Researcher: A tyrosine, flanked by hydrophobic and charged side chains, marks this helical site on ATP synthase subunit delta.

The target is: MAASRAAQRYAKAILDLAIDQNNAKETNENMKLVSNTIAASDDLQLMLTSPVVKSADKKAVLRQVFKDGNAITIGLFDILIENKRVDILQDVAKKYTFLFDQMNKTEVATVTTAVPLTKELEAKVLAKVKELTGNDVSLENKIDENIIGGFILRVGDLQYNASIANKLNTLKREFTNNTYVSKL

The starting binder is: SRTATVEVTVLNDPEALVFIKNAEGSTASSRGSATIEVEEGQPARVIVELPDGTLHFKMVTPTDGEDETRVITVRDDDGRPVRVRIRIRFRNN

Modelled complex:
Amino acid sequence: MAASRAAQRYAKAILDLAIDQNNAKETNENMKLVSNTIAASDDLQLMLTSPVVKSADKKAVLRQVFKDGNAITIGLFDILIENKRVDILQDVAKKYTFLFDQMNKTEVATVTTAVPLTKELEAKVLAKVKELTGNDVSLENKIDENIIGGFILRVGDLQYNASIANKLNTLKREFTNNTYVSKL
Amino acid sequence: SRTATVEVTVLNDPEALVFIKNAEGSTASSRGSATIEVEEGQPARVIVELPDGTLHFKMVTPTDGEDETRVITVRDDDGRPVRVRIRIRFRNN
């Protein structure tokens, strides 16, 4: 399992693509379904590893079984079949979920401000984001002199729930109030 | 309909394999650089395999009739940076 560099390489590549396409969470749901479905079906496992089943037939079966899969998931099937590596599909799906979970535990927060954050304020932002998300975060400070009032904070990928968004808006109000009062 | 040429070049790794597949299923594969025609609004799948076997997938959709050149950085397992140039050129139909 840990020795399968091919599965790791495909999983990292698919995760990077899914991040670029802003659907890493949806793709993770697909990868869980792929992994669980294959694990539960001896017939599917045998078909995928068979040297006598034609590639076109393997492709058709995967597309039918996972017909609700997104373009990234369907594309993974096609790529693995073209490269004659569909035998590792379950391992790729498992590794994708592992990498996705690791990414979510180390989120990147981008904070946009009119002036650079002080180290003290940076630490307060990091502590609050960790409290809200339960994850370690790395902070990137972008400067936009045209921003009016406070800051803009983005955490993780663009597909996070409304609860996190509401908590971030509360933090934004706290910094806006304190920052403007203390400018004196 | 408008058609663009999509060229993908690995600038500092001539042994890297470049594979591109358009929405019609046509493919181009070469070391260092590959080029394919892509219809506007249709995605092309790009695979770059670095010499150490690491894989990088990208999806490219030519839009708005606008030529584009973009250089991205990908990294091998050792963290070595590799520059990938994606060049989109539209032709009049």

Modeller: Structures and outcomes here are computational predictions, with no experimental measurements behind them. Each variant makes replacements in the incumbent, the best binder so far.

Researcher: Would you expect G53E/L55V to loosen the binder's hold?

Modeller: Yes, the predicted hold loosens. On strand 6, G53 grazes target R9, and L55 rests against target R9 and Y10. The variant cannot be placed reliably, leaving the cause unclear.

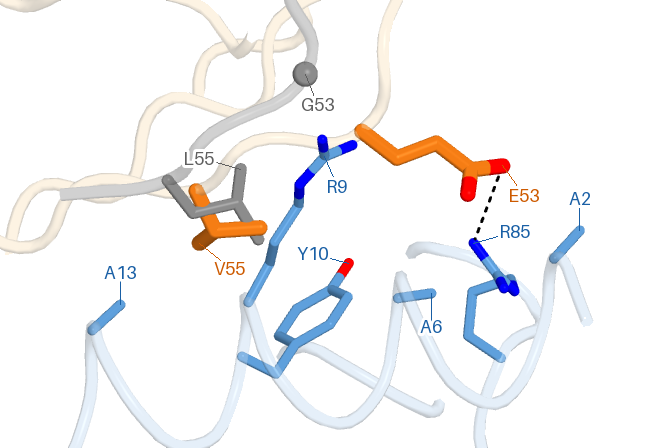
G53E/L55V near target R9, Y10 and A13, with old side chains gray, new ones orange and target residues blue. These views use one predicted model apiece and draw its polar contacts as dashes; the text follows the consensus of the predictions, so the two can differ.

Researcher: How would F19I/I47M change the interaction?

Modeller: It is predicted to strengthen it, making this the incumbent. Contacts don't explain why: position 19 loses a glancing touch on target E82, while position 47 trades packing against target I79 for a brush with N83.

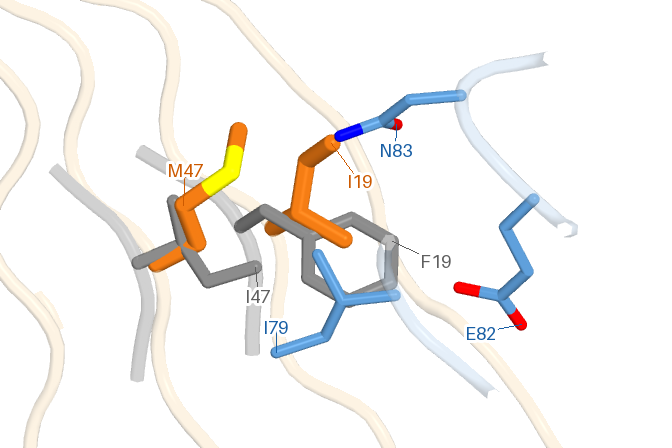
F19I/I47M near target I79, E82 and N83.

Researcher: How does R45K/D77N fare against that incumbent?

Modeller: Far worse in the prediction, with no dependable pose. R45 forms a salt bridge with target D78, and D77 pairs with target R5 and R9. Lysine's shorter reach or asparagine's missing charge could be responsible.

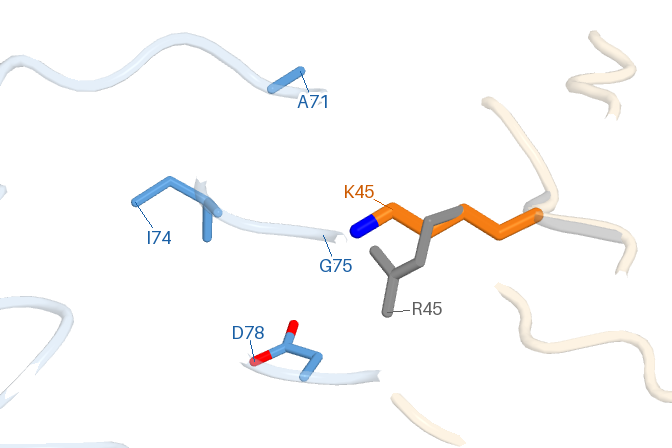
R45K laid onto the incumbent's pose, near target G75 and D78.

Researcher: Does R45M/F57M strengthen binding?

Modeller: Yes, predicted binding strengthens greatly, and both replacements stay. On strand 5, M45 gives up the salt bridge to target D78 and lies against L17, G75 and I79. M57 retains phenylalanine's contacts with target Y10, A13, I14 and L17, though not I79. Binder I19 now settles against target I79, E82 and N83. Flexible, nonpolar methionines plausibly fit this hydrophobic surface better, but neither earns the credit alone.

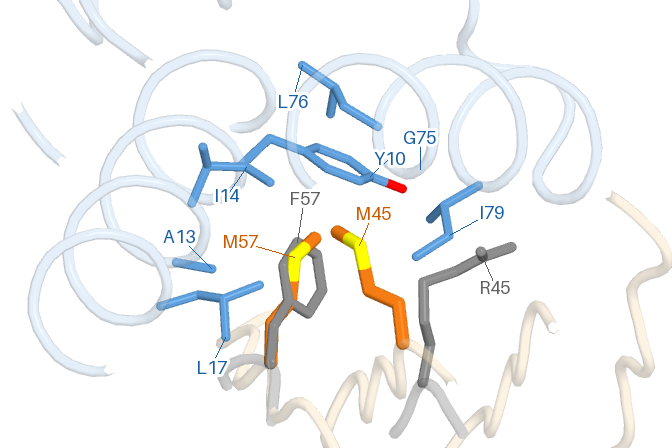
R45M/F57M near target Y10, L17, G75 and I79.

Researcher: Would you expect G25N/T27K to loosen the hold?

Modeller: Yes, the modelled hold loosens. N25 hydrogen-bonds to target K59, as glycine's backbone does, and K27 swaps a hydrogen bond to target E82 for a salt bridge. Binder K21, however, moves near target K59, where repulsion may offset the new pairing.

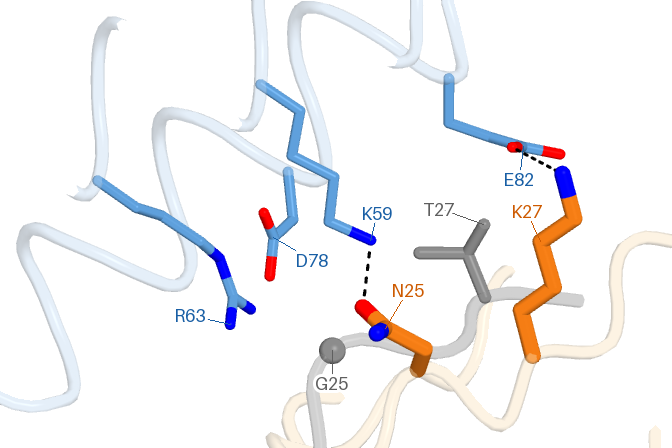
G25N/T27K near target K59 and E82.

Researcher: How would I19K/M59G/D77A change the interaction?

Modeller: It is expected to weaken it greatly. K19 hydrogen-bonds to target N83 but leaves I79, G59 loses most of the packing against target L17 and Q21, and A77 forfeits the salt bridges to target R5 and R9. Any of these losses could matter.

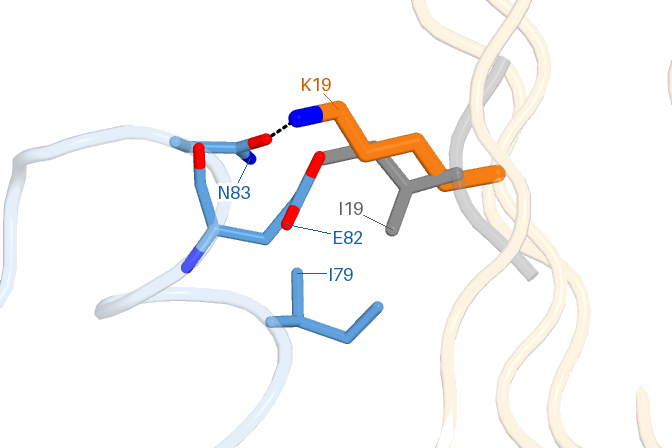
I19K near target I79, E82 and N83.

Researcher: Briefly, how does M47A/M57I fare?

Modeller: About equally in the prediction, so the incumbent stays. Both positions lose target Y10, but A47 still meets target I79, and I57 covers target A13, I14 and I79. This patch seems to accept more than one nonpolar arrangement.

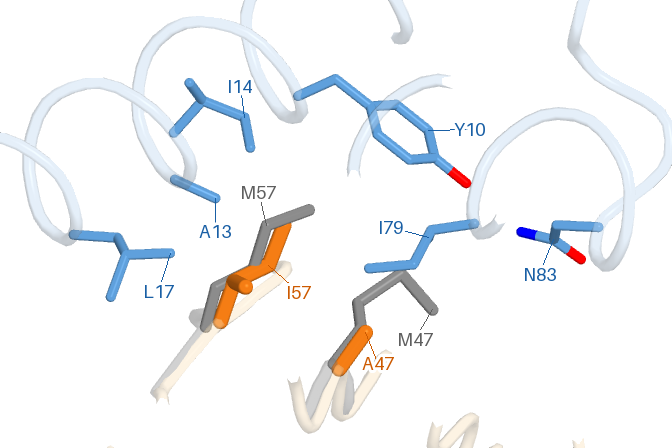
M47A/M57I near target Y10, A13, I14 and I79.

Researcher: Does I19H/T27H strengthen binding?

Modeller: No, computed binding gets weaker. H27 preserves the hydrogen bond to target E82, but H19 only skims target N83, where isoleucine nestles against I79, E82 and N83. A polar ring may fit there poorly, though the replacements are not tested separately.

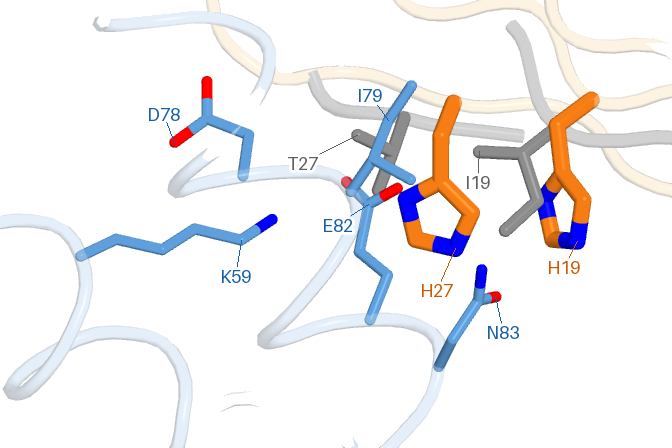
I19H/T27H near target I79, E82 and N83.

Researcher: Would you expect E49Y/M59R to loosen the hold?

Modeller: Yes, the predicted hold loosens sharply, and no trustworthy pose emerges. In the incumbent, E49 hydrogen-bonds to target N83, and M59 leans on target L17 and Q21. Disturbing that bond or placing a charge beside the leucine might be costly.

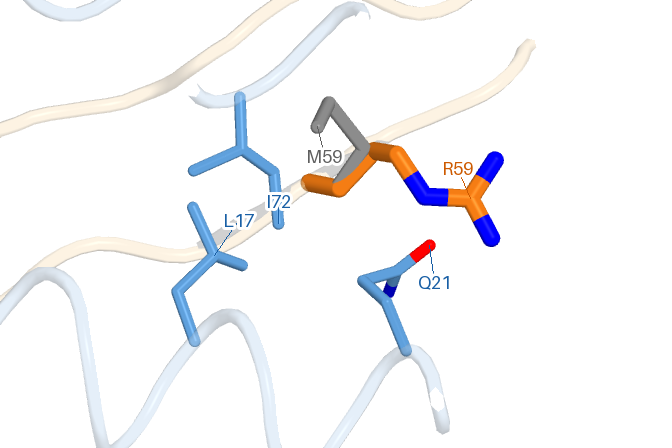
M59R laid onto the incumbent's pose, near target L17, Q21 and I72.

Researcher: How would I19L/L55V change the interaction?

Modeller: By prediction, it likely wouldn't. L19 keeps target I79 and E82 but drops N83, while V55 keeps target R9 and Y10 and adds A13. Both remain aliphatic, which may explain the tolerance. Neither is carried forward from this variant.

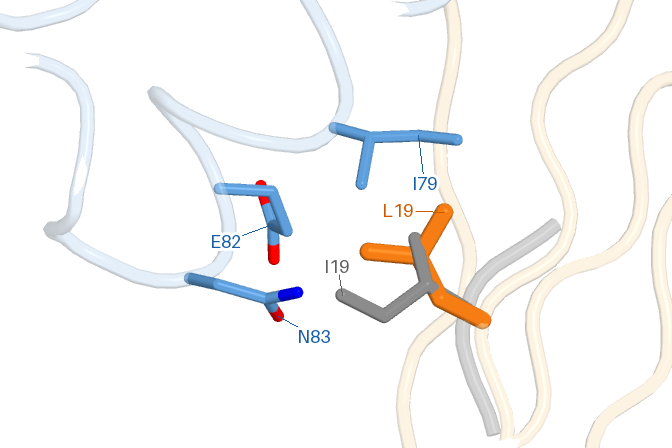
I19L near target I79, E82 and N83.

Researcher: How does K21V/N22T/L55V compare with the incumbent?

Modeller: It fares better in the prediction and takes over. K21 pairs with target D78 but sits near the like-charged R63. V21 sheds both interactions and extends the packing from target G75 and D78 to I79. T22 gains a faint touch on target R63 and D78, V55 again adds target A13, and the backbone of binder A23 now bonds to target R63. Relieved repulsion and closer packing may both help, though no replacement is isolated.

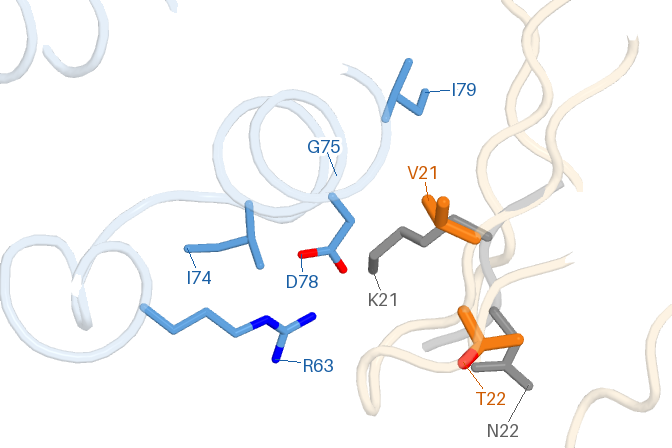
K21V/N22T near target R63, G75, D78 and I79.

Researcher: Does M45N/M57V strengthen binding?

Modeller: No, predicted binding gets far weaker, and the pose shifts. N45 hydrogen-bonds to target Q21 but abandons I72, G75 and I79, while V57 retains only target A13 and L17. These shorter side chains, one of them polar, probably leave the hydrophobic centre poorly covered.

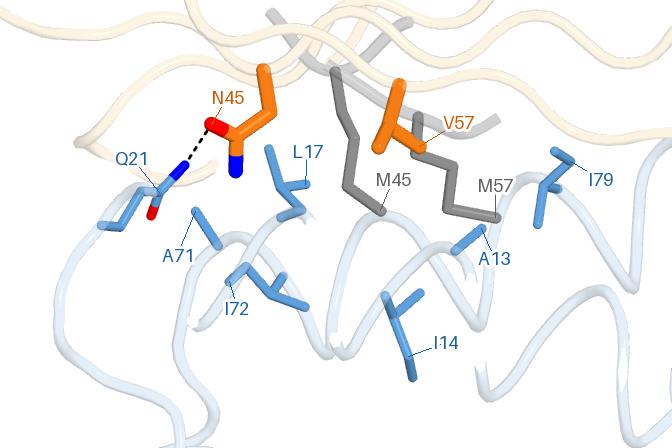
M45N/M57V near target A13, L17, Q21 and I79.

Researcher: Would you expect A23W/K58M to loosen the hold?

Modeller: No, the modelled hold is about the same, and the incumbent stays. W23 keeps the backbone bond to target R63 and adds packing against A71 and I74, while M58 loses the salt bridge to target D20. These effects may cancel, or both may be small.

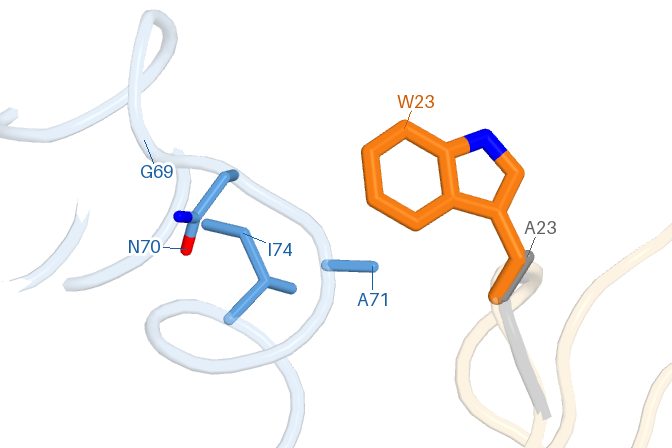
A23W near target A71 and I74.

Researcher: How would G53S/K58L change the interaction?

Modeller: Little change is predicted, so neither stays. S53 exchanges a backbone bond to target R9 for contact with target M1. L58 loses the pairing with target D20, again suggesting that bridge is dispensable.

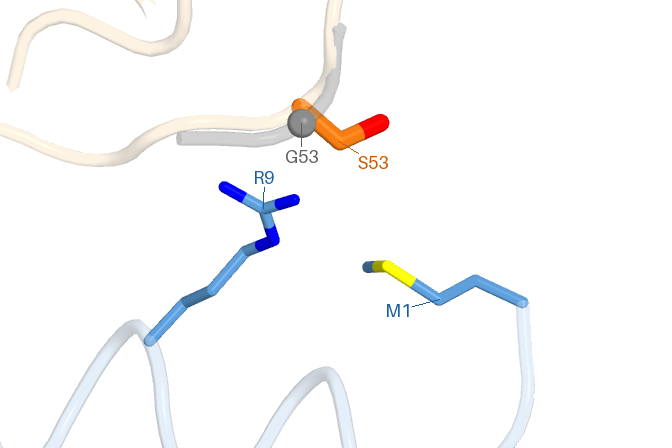
G53S near target M1 and R9.

Researcher: How does E24D/V46F fare?

Modeller: About equally, as computed, so the incumbent remains. Either acid at loop position 24 only grazes target R63, and neither residue at 46 makes lasting contact.

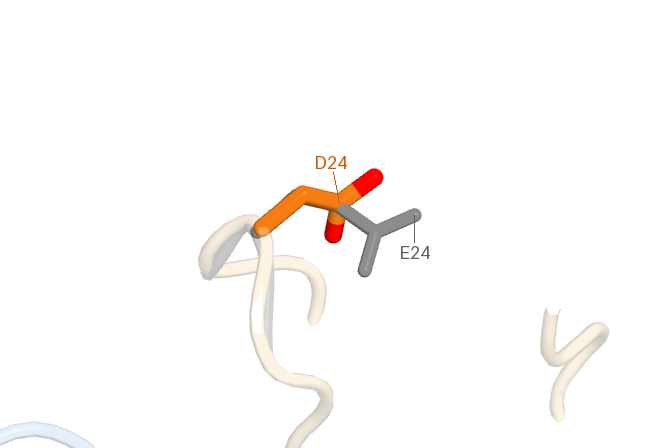
E24D, with no target residue close enough to draw.

Researcher: Does V21H/S29Y strengthen binding?

Modeller: No, modelled binding weakens. H21 gains a hydrogen bond to target D78 but loses I79, while Y29, like serine, rests on target E82. The binder's backbone bonds to target R63 and K59 also vanish, perhaps because the bulkier rings disturb the fit.

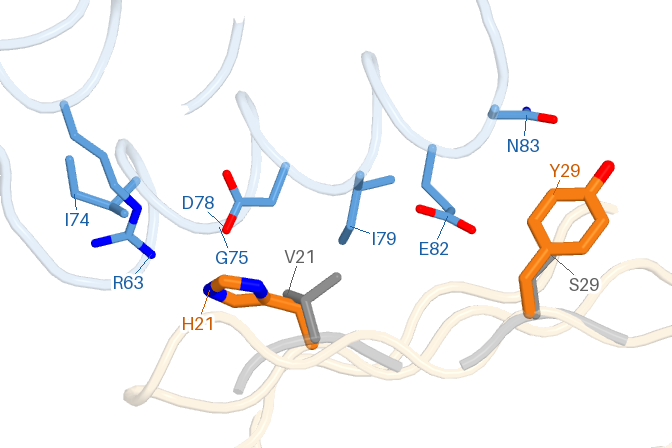
V21H/S29Y near target R63, D78, I79 and E82.

Researcher: Would you expect L17Y/T27S/D52W to loosen the hold?

Modeller: No, the predicted hold is essentially unchanged, and none is kept. Binder position 17 goes from brushing target N83 to lying against it, and S27 preserves the hydrogen bond to target E82. W52 still bonds to target R9 through its backbone, which may make the side chain unimportant.

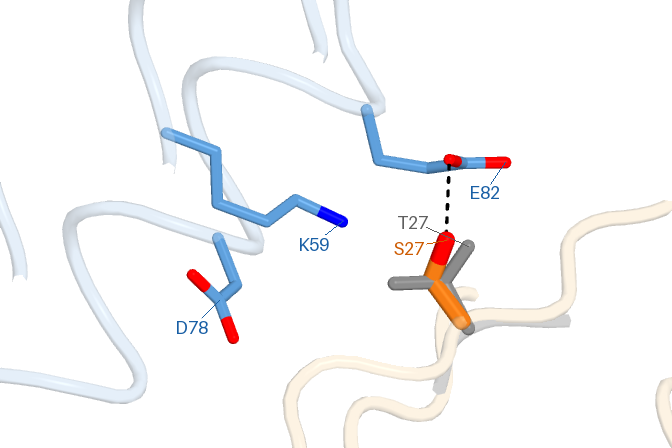
T27S near target K59, D78 and E82.

Researcher: How would T54S/M59L change the interaction?

Modeller: Hardly at all, by prediction, so the incumbent stands. Position 54 still skims target R9. L59 loses target A71 and I72 but keeps L17 and Q21, which appears sufficient.

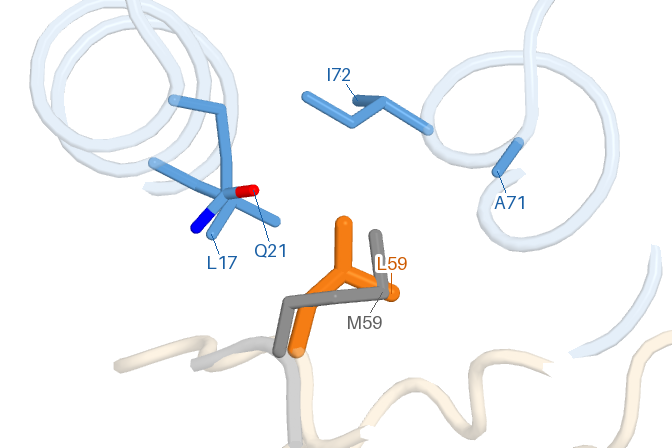
M59L near target L17, Q21, A71 and I72.

Researcher: Which design is best overall?

Modeller: The one carrying F19I/K21V/N22T/R45M/I47M/L55V/F57M. It is predicted to bind far better than the start, with a confidently modelled interface.

Its sequence is: SRTATVEVTVLNDPEALVIIVTAEGSTASSRGSATIEVEEGQPAMVMVELPDGTVHMKMVTPTDGEDETRVITVRDDDGRPVRVRIRIRFRNN

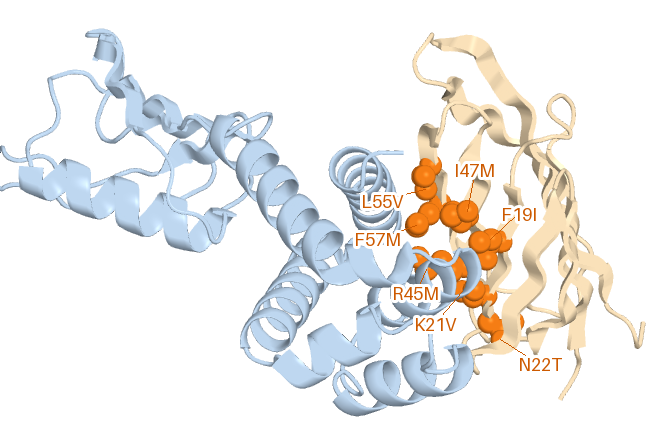
The final complex, with the target pale blue, the binder pale orange and side chains that differ from the start as orange spheres.

Researcher: What does this target want from a binder?

Modeller: The predictions favor a nonpolar sheet face covering target Y10, A13, I14, L17, G75 and I79. Methionines at binder positions 45 and 57 form its centre, supported by isoleucine or leucine at 19, valine at 21 and 55, and methionine or leucine at 59. Around the rim, they favor keeping binder D77 paired with target R9, a hydrogen bond from position 27 to target E82, and backbone bonds to target K59 and R63.

Since the replacements come in groups, the cautions are inferences: avoid charged or polar side chains at binder positions 19, 21, 45 and 59, glycine at 59, shortening 45 and 57 together, and neutralizing 77. In these predictions, a new hydrogen bond does not make up for lost hydrophobic packing.